# Variants of a minibinder against a bacterial DUF433 protein

The target is a bacterial DUF433 domain-containing protein.

Target sequence: MAEILDQEVPGYKWIVRNPEKFGGKPVIKGTRFTVSFILCCLSEGMTYEEIIRDYSEFPREVLPEVLRFASRVTDDPDVAA

Starting binder sequence: SARRELREAIEQFHRVMVSARRGALEAGLITEEEGMNFAVVFASATPAQQEEIKRLLKEMLRLAEEVEAEDAANN

Modelled complex:
Amino acid sequence: MAEILDQEVPGYKWIVRNPEKFGGKPVIKGTRFTVSFILCCLSEGMTYEEIIRDYSEFPREVLPEVLRFASRVTDDPDVAA
Amino acid sequence: SARRELREAIEQFHRVMVSARRGALEAGLITEEEGMNFAVVFASATPAQQEEIKRLLKEMLRLAEEVEAEDAANN
């Protein structure tokens, strides 16, 4: 049985999807954290520094990509589906 | 500073997202589990909240890029 690899979302270095993992939701590359989880952390009042400290897998570049992805979702809801 | 402005924008984003999630939960539009998904909360928010969320995301993105550029220049 062939293994399906994580696929980078076009235009994003740190966001990938895999149809067999997490319901195909976008996740941070090399982690189990969905983009939605990171946005939820921000929406609950965690600072960027707190997220990085608690989840040391994240390079600093991840936050701009998460924000750009979220902005794209709000402009084109079909992207989230 | 860009860092201070970014923190302030994230705090504003936090407030509008809490308000949108609470309103949607109270109206029966979403479950608590659905409230953990940004796209679901955004879709269930009022038009005024949606516009504010869009503005804040773009502002946070611009500021985050400025902070990252400043950090790169200092390395």

All structures here are computer models, and all binding effects are predicted from their interfaces rather than measured.

(1) The M36G change seems to do essentially nothing to predicted binding. Binder M36, in helix 2, hydrogen-bonds to target S36 through its backbone, and glycine keeps that bond, which may be why the side chain is dispensable. Binder D71 also gains a salt bridge to target R60, without evident benefit. The parent sequence, meaning the best design so far, remains the starting one.

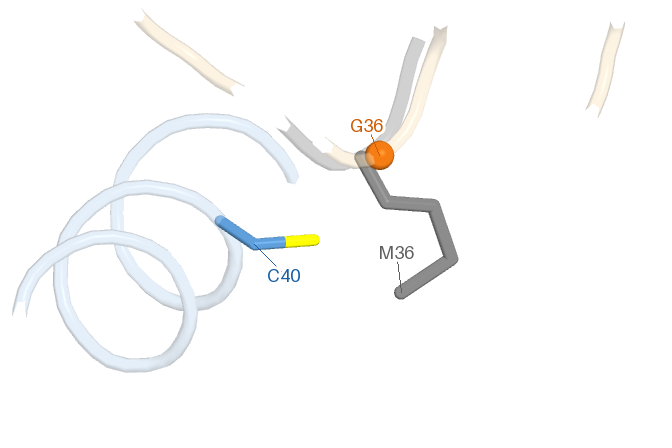
M36G is shown near target C40, with the old side chain in gray, the new one in orange and target residues in blue. Here and below, any dashes link polar atoms that lie close in one sampled model; a bond that most other predictions lack is treated as absent in the text.

(2) The H14L/K54N variant's predicted affinity sinks far below that of the parent sequence. In the parent, H14 on binder helix 1 hydrogen-bonds to the backbone of target S43 and G45, while K54 on helix 4 rests against target T74. The variant cannot be placed reliably on the target and is dropped. Leucine cannot make histidine's side-chain hydrogen bonds, a plausible cause, although K54N may contribute.

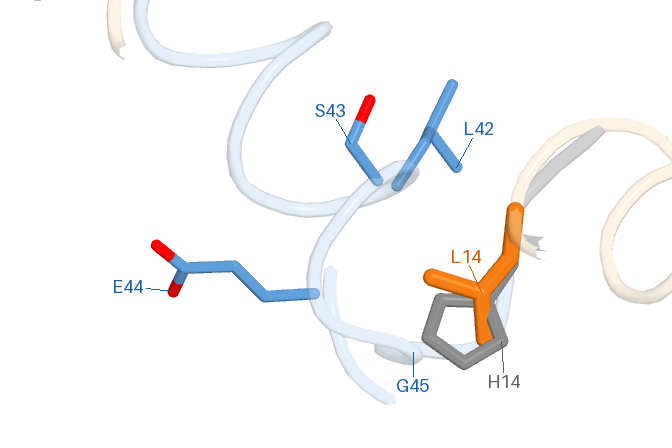
H14L is shown with target L42, S43, E44 and G45.

(3) Following F38P, the complex shows improved predicted binding. On binder helix 3, F38 lies against target L39, A70 and T74, whereas proline touches target L39 and C40. Elsewhere, binder L57 reaches target T74 and binder D71 pairs with target R60. Binder E68 leaves the like-charged target E61 and hydrogen-bonds to target Y48. The compact proline may let the whole binder settle more comfortably. F38P is carried forward.

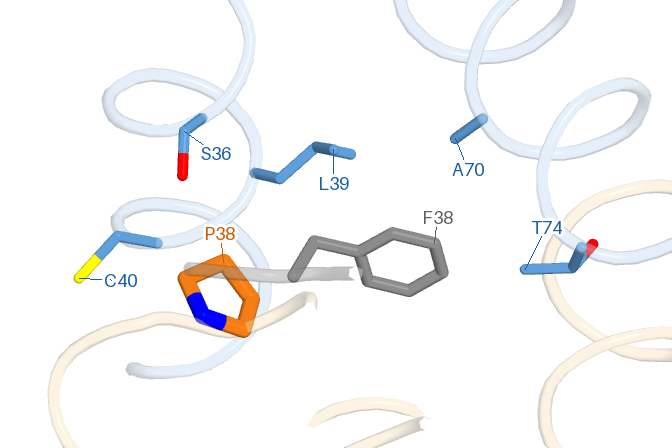
F38P is shown with target S36, L39, C40, A70 and T74.

(4) If L57I/M60A is made, the binder is expected to bind much worse. Both positions lie on helix 4, where L57 covers target A70, S71 and T74, and M60 meets target L67. No dependable bound structure emerges. Isoleucine branches closer to the backbone and alanine removes most of a side chain, so either could spoil the hydrophobic fit. Neither is kept.

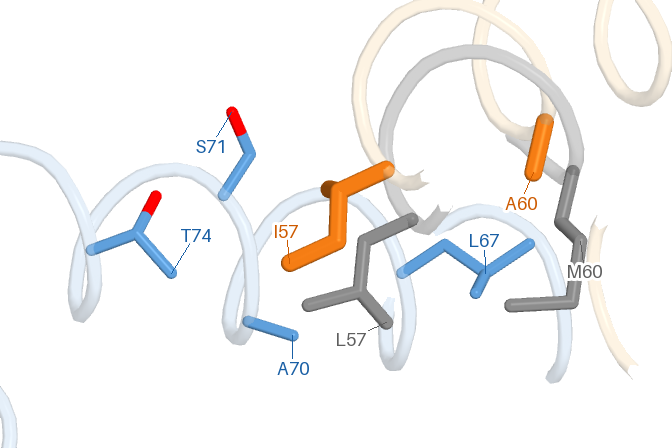
L57I/M60A is shown with target L67, A70, S71 and T74.

(5) Of the parent sequence and the K58D/E68F variant, the better predicted binder is the parent, by a wide margin. On binder helix 4, K58 loses its salt bridge to target D75, and the aspartate hydrogen-bonds to target S71 instead. Binder F68 gives up the hydrogen bond to target Y48 and sits against the charged target R60 and E61. Binder L57 also loses target T74. Both replacements appear poorly matched to these polar surroundings, and the parent stays.

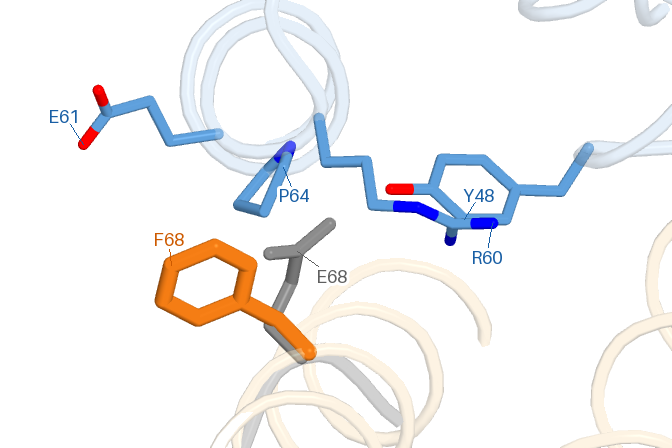
E68F is shown with target Y48, R60, E61 and P64.

(6) The A39F/K54R change seems to help predicted binding. Binder A39, on helix 3, has no consistent partner, but phenylalanine reaches a largely hydrophobic patch formed by target V35, S36, L39, F69, A70, V73 and A81. Binder R54 keeps lysine's contact with target T74 and adds a hydrogen bond to its backbone. Burying the ring is an appealing explanation, though the arginine may share the credit. Both replacements join the parent sequence.

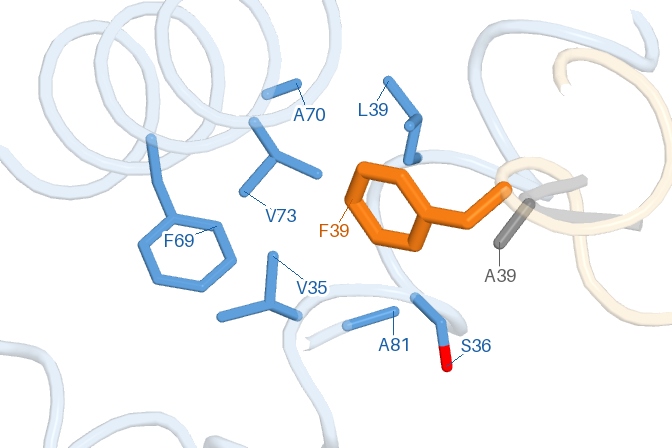
A39F is shown with target V35, S36, L39, F69, A70, V73 and A81.

(7) The F42N/L61Y variant's computed affinity rises above that of the parent sequence. Neither position changes partners: binder N42, on helix 3, still touches target T74, and Y61, on helix 4, still lies along target P64, L67 and R68. Binder R54 moves from target T74 to D75, binder K58 now presses against that aspartate too, and binder A64 meets target P64. Tyrosine may cover its partly polar site better, and asparagine may suit a threonine neighbor. Both are carried forward.

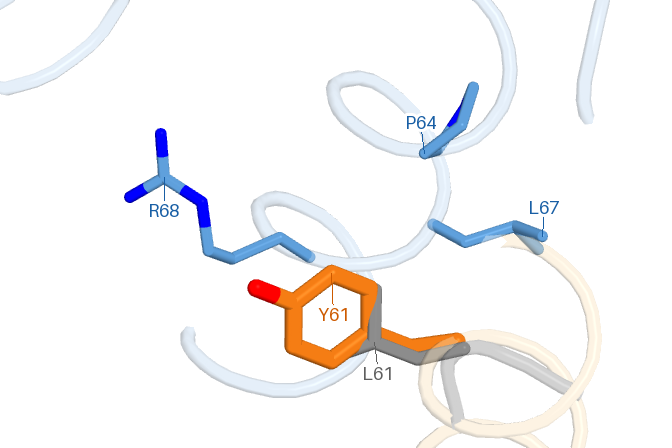
L61Y is shown with target P64, L67 and R68.

(8) Following L57G, the complex shows severely impaired predicted binding. The binder's leucine spans target A70, S71 and T74, and without it the modelling finds no convincing placement. This lone replacement ties the loss to position 57. Glycine probably leaves a cavity and may also loosen helix 4, so L57 stays.

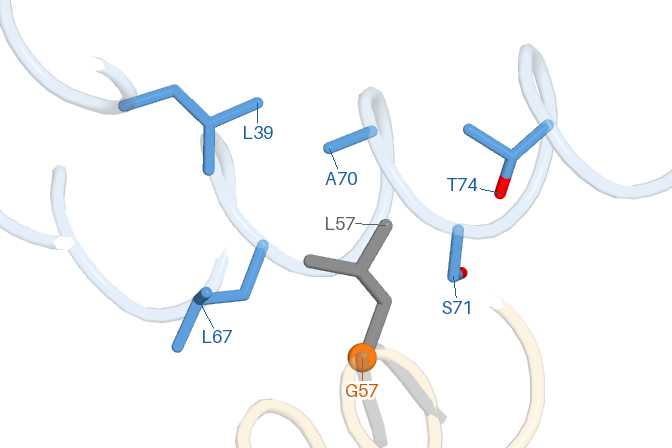
L57G is overlaid on the parent's pose, with target L39, L67, A70, S71 and T74.

(9) If L6H/N42Q is made, the binder is predicted to bind far worse. L6, on binder helix 1, normally leans on target Y48, and binder N42 on target T74. Histidine makes a hydrophobic contact more polar, while glutamine extends the amide by one carbon. With no trustworthy bound model, the contacts cannot say which matters. The parent sequence is retained.

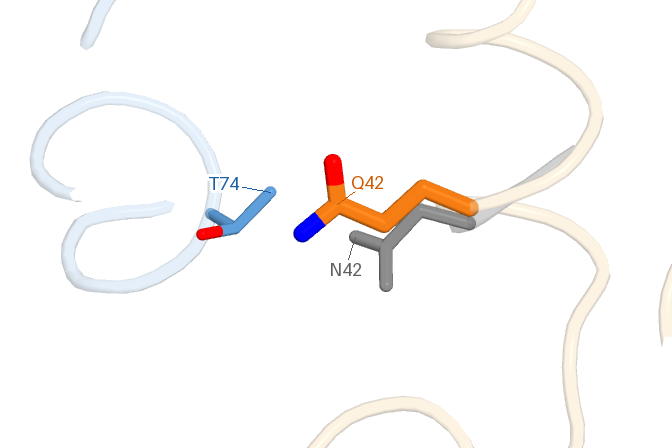
N42Q is overlaid on the parent's pose, beside target T74.

(10) Between the parent sequence and the L6F/L57P variant, the binding prediction strongly favors the parent. The replacements alter the binder's contacts with target Y48 and with target A70, S71 and T74, and the variant's placement is uncertain. Proline lacks the backbone NH that a helix uses for hydrogen bonding, so it could distort helix 4 while also removing leucine's packing. Its benefit at binder position 38 need not transfer to another site. The pair is discarded.

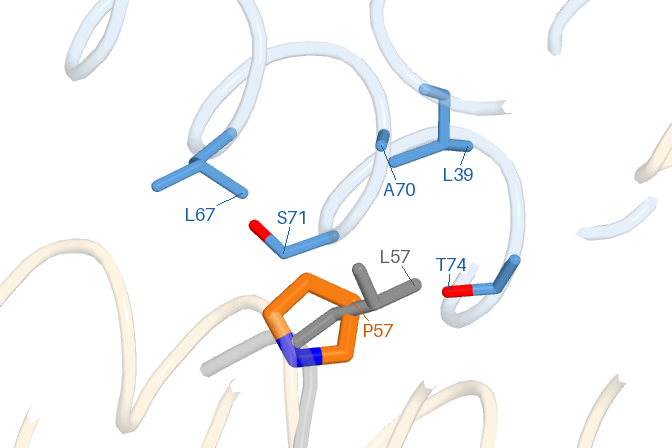
L57P is overlaid on the parent's pose, with target L39, L67, A70, S71 and T74.

(11) The L6F change alone seems to hurt predicted binding. The ring keeps target Y48 and adds target L63 and L67, but binder I10, A64 and E68 all lose touch with that tyrosine. A larger side chain can apparently gain contacts at its neighbors' expense. The loss is milder than with L6F/L57P, which implicates the proline in that variant's further decline. L6 stays.

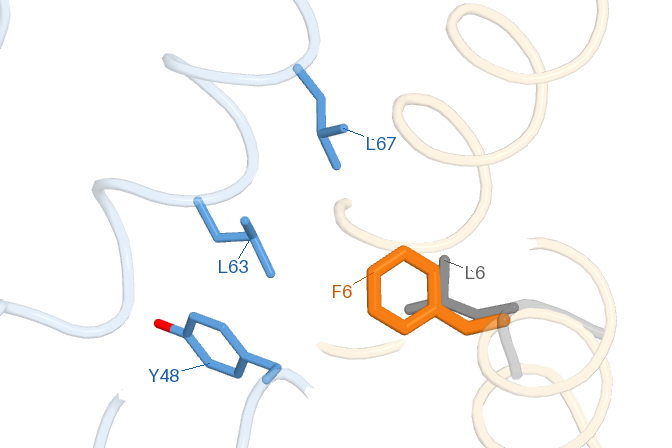
L6F is shown with target Y48, L63 and L67.

(12) The N42Y/M60Y variant's modelled affinity falls far below that of the parent sequence. Bulky rings replace the binder's small amide beside target T74 and its flexible methionine beside target L67, and no reliable complex results. Because earlier designs accommodate phenylalanine at 42, crowding at 60 is a reasonable guess, though untested alone. Neither replacement is kept.

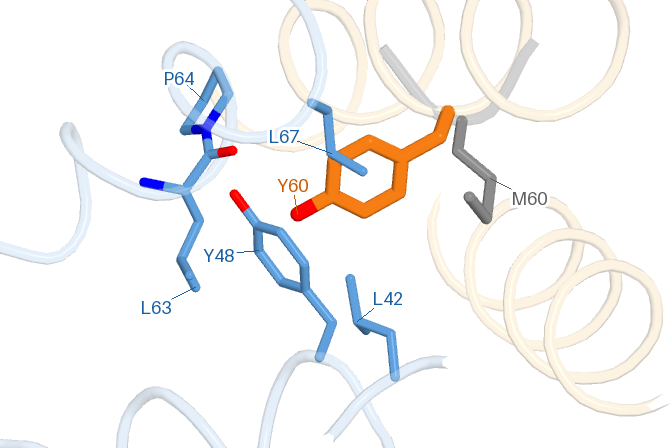
M60Y is overlaid on the parent's pose, with target L42, Y48, L63, P64 and L67.

(13) Following F39L/Y61K, the complex shows much weaker predicted binding. The binder loses the ring on the patch around target V35 and F69, along with the ring over target P64, L67 and R68. Its bound position is unresolved. Leucine may underfill the first site, and lysine may be repelled by target R68 at the second. The parent sequence is unchanged.

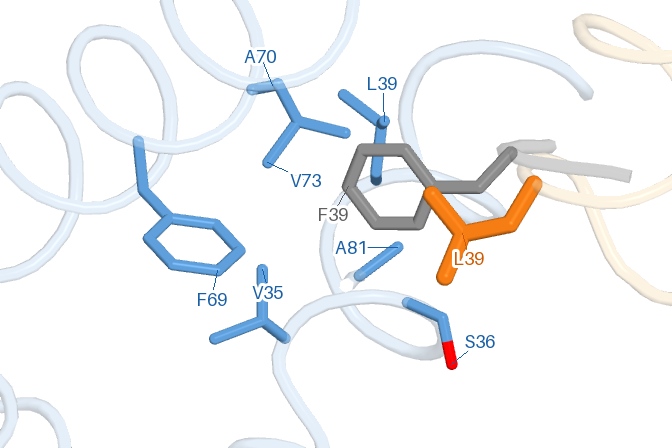
F39L is overlaid on the parent's pose, with target V35, S36, L39, F69, A70, V73 and A81.

(14) If H14R/Y61L is made, the binder is expected to bind worse. Binder R14 still touches target S43, E44 and G45 but lacks histidine's hydrogen bond to the S43 backbone. Binder L61 keeps tyrosine's partners, yet binder K58, A64 and E68 lose packing against target D75, P64 and Y48, respectively. The first two of these contacts arrive with F42N/L61Y, suggesting that tyrosine helps seat helix 4, although the missing hydrogen bond may also count. H14 and Y61 stay.

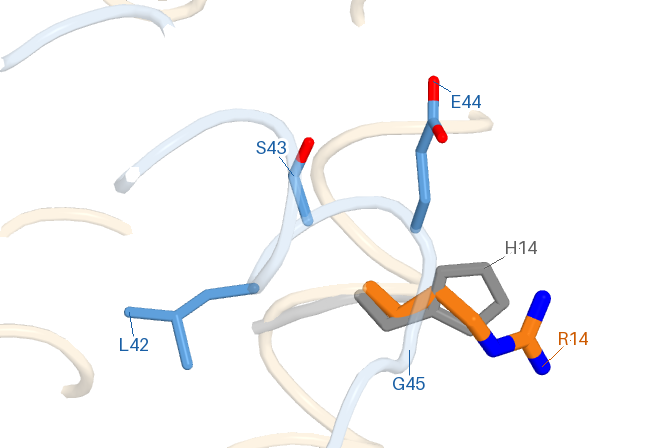
H14R is shown with target L42, S43, E44 and G45.

(15) Of the parent sequence and the F39Y/V67I variant, the better predicted binder is the parent. Binder Y39 loses target V35 and F69, perhaps because its hydroxyl fits poorly in a nonpolar site. Binder position 67, on helix 4, only grazes target Y48 and R60 with either side chain. That makes F39Y the likelier cause without proving it, and neither is adopted.

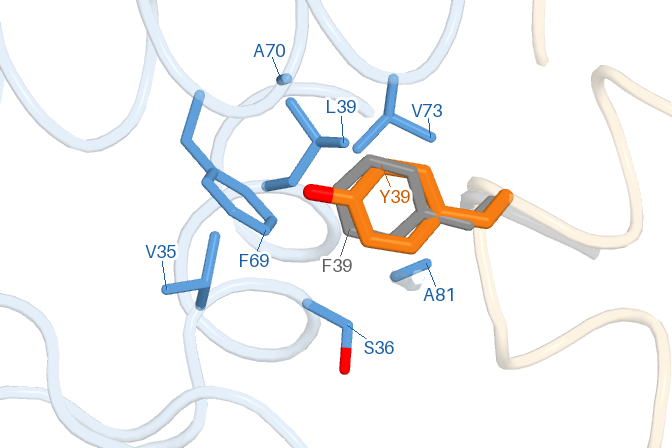
F39Y is shown with target V35, S36, L39, F69, A70, V73 and A81.

(16) The F39M/A64I change seems to hurt predicted binding badly. Of the phenylalanine's partners, methionine retains only target L39 and V73. On binder helix 4, I64 keeps target Y48 and P64 and adds L67, while binder I10 loses target Y48 and binder F13 loses target L39. An underfilled patch and extra bulk at 64 could both contribute. The parent sequence stands.

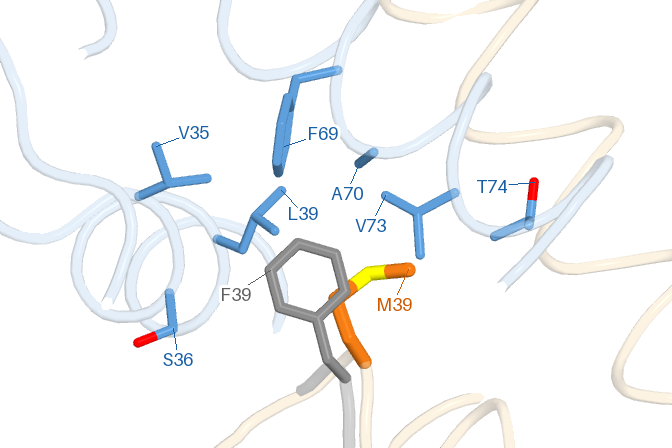
F39M is shown with target V35, S36, L39, F69, A70, V73 and T74.

The best design overall is variant 7, which carries F38P/A39F/F42N/K54R/L61Y. It is predicted to bind far better than the start, and its interface is modelled with confidence.

Final sequence: SARRELREAIEQFHRVMVSARRGALEAGLITEEEGMNPFVVNASATPAQQEEIRRLLKEMYRLAEEVEAEDAANN

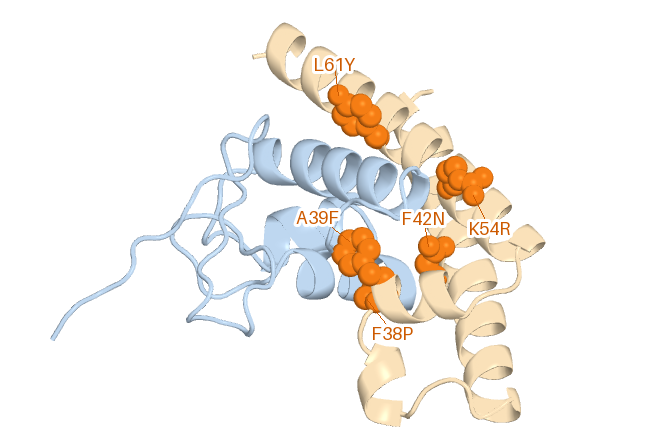
The final complex is shown with the target in pale blue, the binder in pale orange and the side chains that differ from the start as orange spheres.

For this target, the predictions favor a closely fitted hydrophobic center. The binder does best with a compact proline at 38, phenylalanine at 39 on the patch around target V35, L39 and F69, and leucine at 57 against target A70, S71 and T74. Binder M60 and Y61 cover target L67, while the modestly sized L6 and A64 meet target Y48. Single replacements support the choices at 6, 38 and 57, whereas the others rest on paired changes.

Around that center, the predictions favor complementary polar groups: binder H14 bonding to the backbone of target S43, N42 beside target T74, positive R54 and K58 facing target D75, and negative E68 and D71 facing target R60. They disfavor glycine or proline at 57 and phenylalanine at 6. Less directly, they argue against a smaller or more polar substitute for F39, large size changes at 60, and replacements that sacrifice the hydrogen bonds or salt bridges at 14, 58 and 68.